Engineer: The surface this nanobody covers is made mostly of loops, with a few helix and strand residues among them, and it mixes aromatic rings, exposed backbone and charged side chains. It belongs to 2-amino-4-hydroxy-6-hydroxymethyldihydropteridine diphosphokinase, a folate-pathway enzyme from Pseudomonadota.

The target sequence is: MPRIFVSIGSNIEPERNIRGAVRALRAAFGALTLSRVYECPPQGFSGDNFYNLVASFESAEPAEAVKARLAAIEGAHGRTRGERRLASRTLDLDLLLYGDAVVHRAGLDLPRADIREYAFVLAPLAEIAPDLHHPETGESYKTMWEKFQPSEPLRTVALDLETDGDSDMETRY

The starting nanobody, our first working design, is: DVQLVESGGGLVQPGGSLRLSCAASESISDSNILAWYRQGPGEQRELVAVIRKYDSTNYADSVKGRFTISRDNAKNMVYLLMSNLRPEDTAVYYCNRYMRGPWGQGTQVTVSS

What are we judging it by?

Analyst: Every structure here is computed, and every verdict on binding comes from a prediction of the interface, with nothing measured. Numbering is sequential along each chain and follows no antibody scheme.

Engineer: What happens with V50→D and S56→Q together in CDR2?

Analyst: Predicted affinity falls sharply. Binder V50 has no lasting contact with the target, and binder S56 hydrogen-bonds to target N11. The variant cannot be placed reliably, so its contacts are unknown. Replacing a hydrophobic valine with a charge may be costly, but the two mutations cannot be told apart.

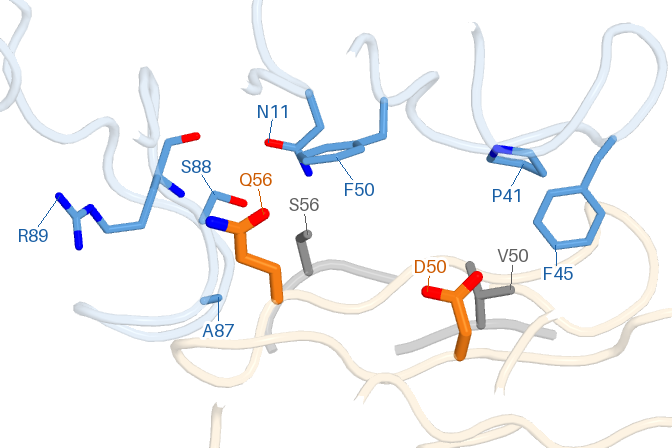
V50→D and S56→Q near target N11, F50 and R89, with old side chains in gray, new ones in orange and target residues in blue. Each close-up shows one of several predicted models, with close polar atoms joined by dashes; the discussion ignores those that don't recur across predictions.

Engineer: And S56→I alone?

Analyst: It is predicted to boost binding, and this variant becomes the working design. The binder gives up its hydrogen bond to target N11, and the isoleucine rests against target F50 and R89. A branched hydrocarbon plausibly suits that ring and the long stem of the arginine. CDR1 shifts too: the backbone hydrogen bond to target Y118 passes from binder N32 to S31. Binder Y37 also gains a hydrogen bond to target E152.

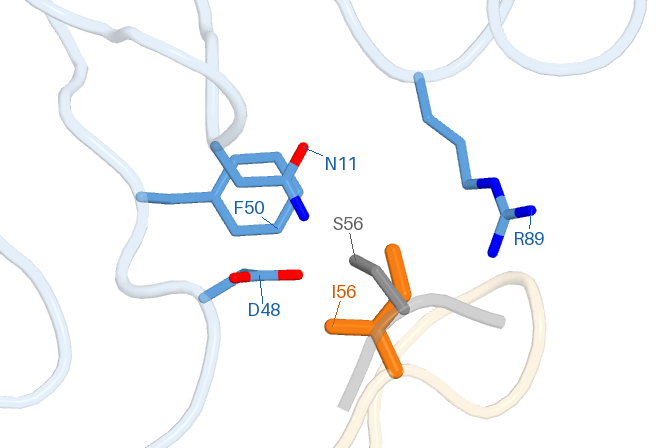
S56→I with target N11, F50 and R89.

Engineer: What about S31→T in CDR1 with G101→R in CDR3?

Analyst: Predicted affinity rises, and both mutations are carried forward. Binder T31 keeps the serine's backbone hydrogen bond to target Y118. The glycine had no steady partner, whereas R101 hydrogen-bonds to the backbone of target Q149 and lies against S151. Binder Y54 also picks up a hydrogen bond to target R89. The longer reach at 101 is a tempting explanation, but neither mutation is tested alone.

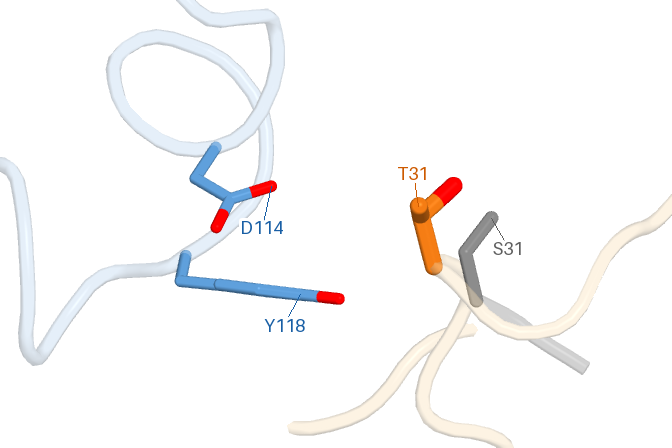
S31→T beside target D114 and Y118.

Engineer: How does I33→P in CDR1 fare with Y59→K in CDR2?

Analyst: The pair is predicted to diminish binding, so the working design stands. Binder P33 touches target Y118 and F120 just as isoleucine does, and K59 keeps the backbone hydrogen bonds to target S46. Binder K53 even gains a salt bridge to target D92. The contacts do not explain the decline.

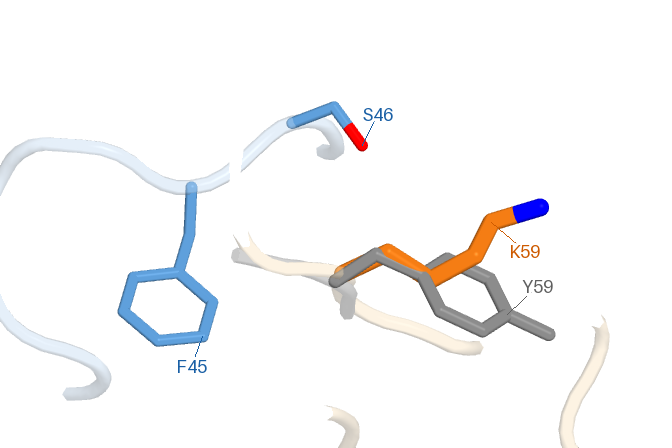
Y59→K beside target F45 and S46.

Engineer: What does N58→K do in CDR2?

Analyst: It brings a large fall in predicted affinity and is set aside. Binder N58 sits against target P41 and hydrogen-bonds to N49 and the backbone of S46. Lysine still meets P41 and reaches target F50, but it bonds to the backbone of D48 instead. Neighbouring binder Y59 also loses part of its hydrogen bonding to target S46. In this design, the short amide may fit the loop's polar groups better.

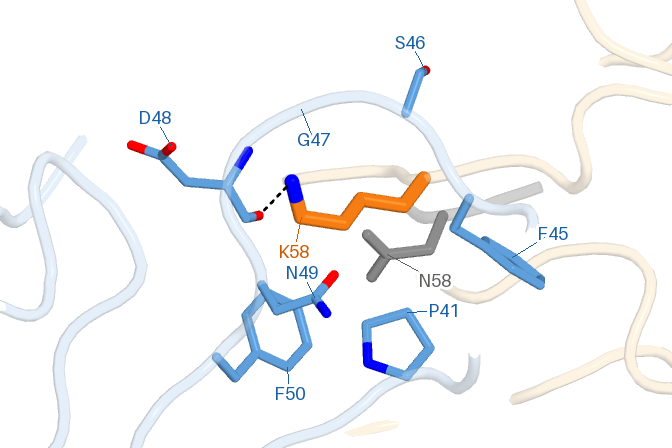
N58→K with target P41, S46, D48, N49 and F50.

Engineer: And Y54→T, in the same CDR?

Analyst: Predicted affinity drops steeply, and we keep the tyrosine. Binder Y54 lies against target R89 and hydrogen-bonds to it, while the threonine variant has no trustworthy placement. Threonine has a hydroxyl but lacks the reach and the flat ring, so one of those may matter.

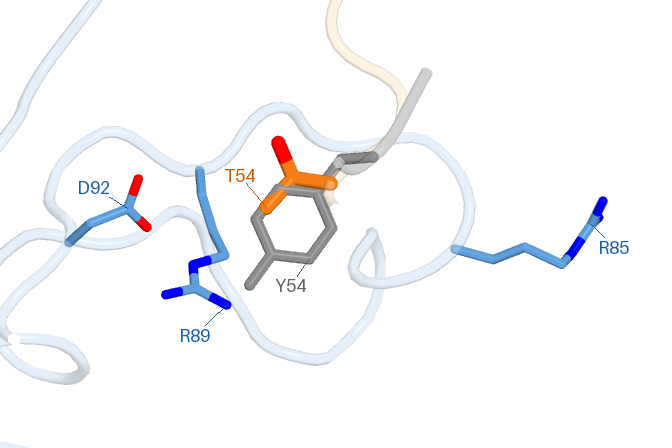
Y54→T near target R85, R89 and D92.

Engineer: What comes of R52→I, also in CDR2?

Analyst: That mutation is predicted to diminish binding and is dropped. Binder R52 leans on target F50, but isoleucine makes no lasting contact. Binder N58 also slips off target P41, and binder Y98 off target C40. Arginine's length probably lets it reach a surface that the shorter side chain misses.

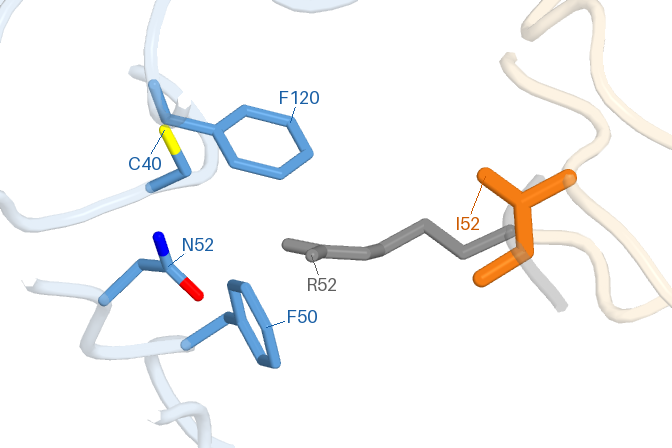
Binder R52→I near target C40, F50 and F120.

Engineer: How about Y54→D?

Analyst: Predicted affinity falls a long way, so the working design is unchanged. The aspartate still touches target R89 and forms a salt bridge where tyrosine had a hydrogen bond. However, binder T31 and I33 lose their contacts with target Y118. Taken with the threonine variant, this suggests that the ring's bulk or shape matters here and that a complementary charge cannot replace it.

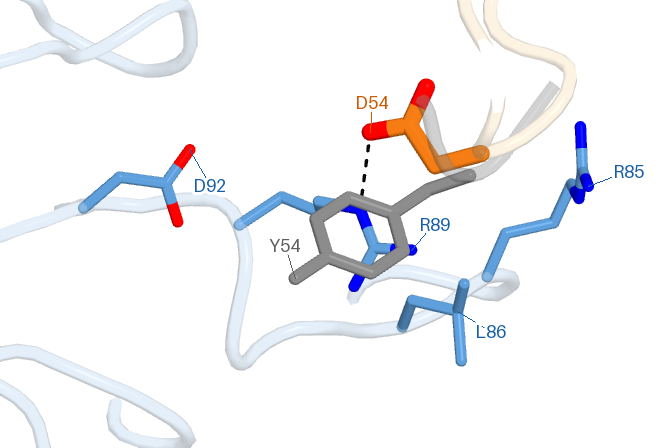
Y54→D with target R85, R89 and D92.

Engineer: What about N58→D?

Analyst: It is predicted to diminish binding severely, and asparagine stays. The variant has no reliable placement to compare with the asparagine's contacts to target P41, S46 and N49. Aspartate is nearly the same size, but its side chain cannot donate a hydrogen bond to a backbone carbonyl, and it brings negative charge near target D48. Either could account for the result.

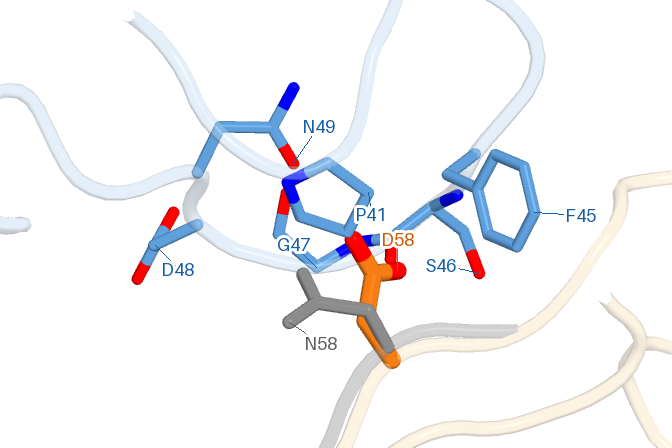
N58→D overlaid on the working design's pose, near target P41, S46, D48 and N49.

Engineer: And N58→F combined with R101→Q?

Analyst: Again predicted affinity falls heavily, and neither mutation is kept. Binder Q101 preserves the arginine's contacts with target Q149 and S151. F58 rests against target N11 and F45 but gives up the hydrogen bonds to S46 and N49, and binder Y59 and K64 also let go of target S46. That points toward position 58, although the pair does not isolate it.

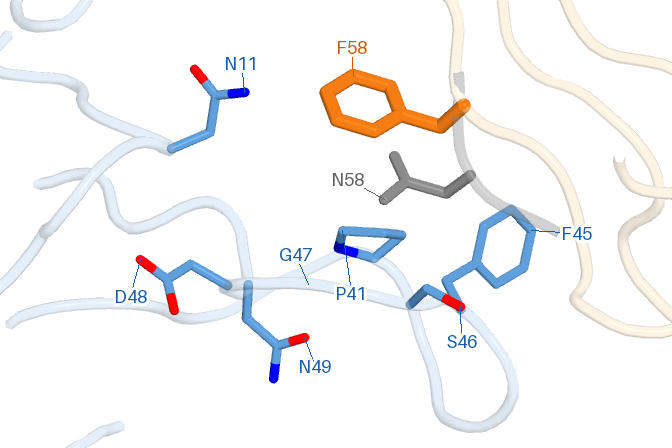
N58→F with target N11, F45, S46 and N49.

Engineer: What does I33→L do?

Analyst: Predicted affinity falls, so isoleucine remains. Binder I33 touches both target Y118 and F120, while leucine touches only F120. Binder N32 takes over the Y118 backbone hydrogen bond from T31, and binder Y37 loses target E152. The two side chains are isomers, so the position of the branch seems to matter beside these rings.

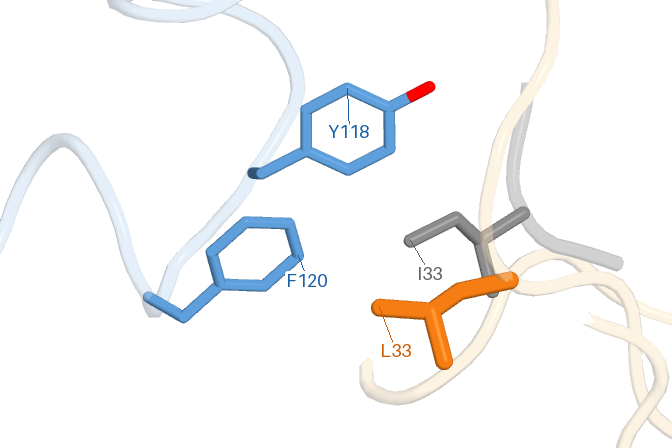
I33→L with target Y118 and F120.

Engineer: And its neighbour, N32→Y?

Analyst: This one is predicted to boost binding and joins the working design. Binder N32 hydrogen-bonds to target E117, whereas tyrosine lies against that residue. Binder T31 now also presses on target Y118, Y98 meets target F120, and D61 hydrogen-bonds to target S46. The broader packing may outweigh the hydrogen bonds that disappear. These include the one from binder Y54 to target R89, so that bond alone is unlikely to explain the value of Y54.

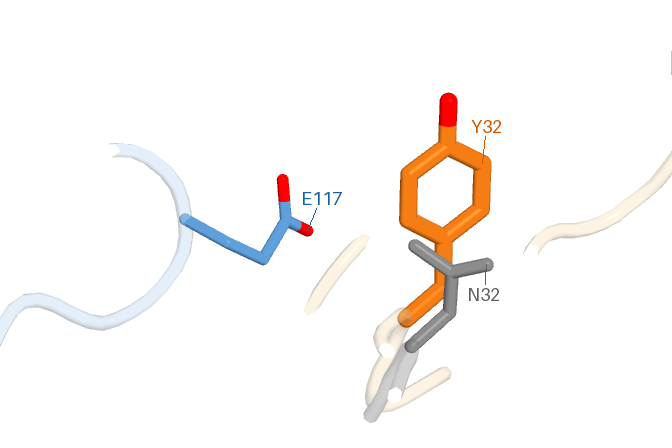
N32→Y beside target E117.

Engineer: How does R52→F go with M99→N in CDR3?

Analyst: Together they lower predicted affinity, and both are left behind. In the working design, binder R52 hydrogen-bonds to the backbone of target C40 and leans on F50, but phenylalanine only grazes target P41 and F50. Binder N99 adds hydrogen bonds to target S151 and E152 while losing methionine's contact with A119 and L154. The added polar bonds apparently do not cover the losses, though either mutation could be responsible.

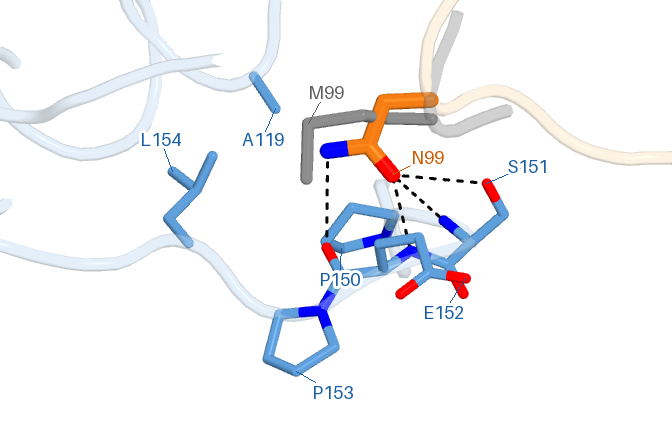
M99→N with target A119, S151, E152 and L154.

Engineer: What does N58→K do now that the binder carries Y32?

Analyst: Predicted affinity is essentially unchanged, and the working design keeps asparagine. Binder N58 here touches target P41 and bonds to N49 and the backbone of D48. Lysine loses N49 but touches P41 and F45 and bonds to the backbones of both S46 and D48. Reaching S46, which it missed earlier, may be why it is tolerated. The same mutation can fare very differently after a change elsewhere in the binder.

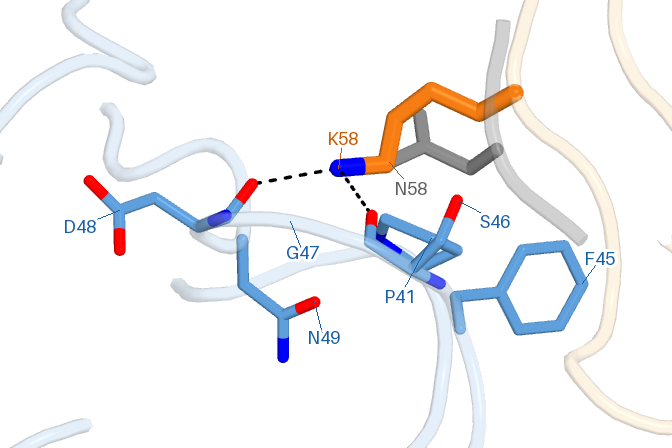
N58→K with target P41, F45, S46, D48 and N49.

Engineer: What about I33→T with Y59→F?

Analyst: They are predicted to diminish binding greatly and are not adopted. Binder F59 keeps the backbone-to-backbone hydrogen bond with target S46. T33 touches target Y118 but loses F120, and binder T31 stops pressing on Y118. A smaller, more polar residue plausibly suits those rings less well, but the missing hydroxyl at 59 could contribute too.

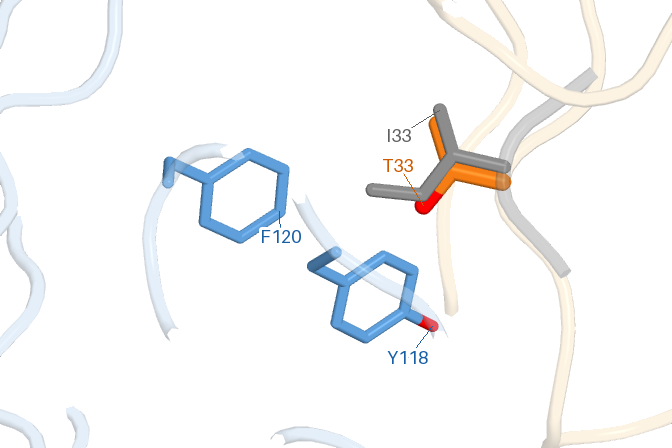
I33→T with target Y118 and F120.

Engineer: Which design comes out best overall?

Analyst: The one carrying S31→T, N32→Y, S56→I and G101→R. Its predicted affinity is far above that of the starting nanobody, and its interface is modelled with confidence.

Its sequence is: DVQLVESGGGLVQPGGSLRLSCAASESISDTYILAWYRQGPGEQRELVAVIRKYDITNYADSVKGRFTISRDNAKNMVYLLMSNLRPEDTAVYYCNRYMRRPWGQGTQVTVSS

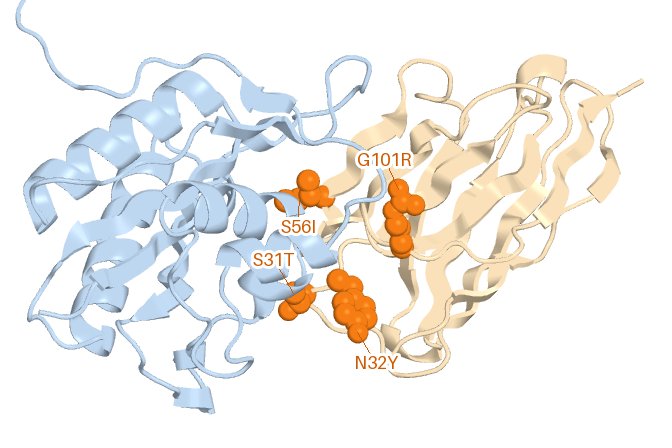
The final complex, with the target in pale blue, the binder in pale orange and side chains that differ from the start as orange spheres.

Engineer: So what does this target want from a binder?

Analyst: The predictions favor close packing around target E117, Y118 and F120, with tyrosine at binder 32 and isoleucine at 33, while binder R97 and R100 pair with the charge of E117. At target F50, they favor a hydrophobic side chain at binder 56 and a long arginine at 52. They also favor keeping tyrosine at binder 54, although it has no steady contact in the final model.

The target loop from P41 to N49 offers backbone hydrogen bonds to binder N58, Y59 and D61. Position 58 appears to need a hydrogen-bond donor, with asparagine more dependable than lysine. Along target Q149 to L154, the best design uses the hydrophobic M99 and the long R101, though neither is tested alone.

The predictions argue against aspartate at binder 58, small polar residues at 54, isoleucine at 52 and even the mild change to leucine at 33. Here an added salt bridge or hydrogen bond is no guarantee of higher predicted affinity, especially when packing is lost elsewhere.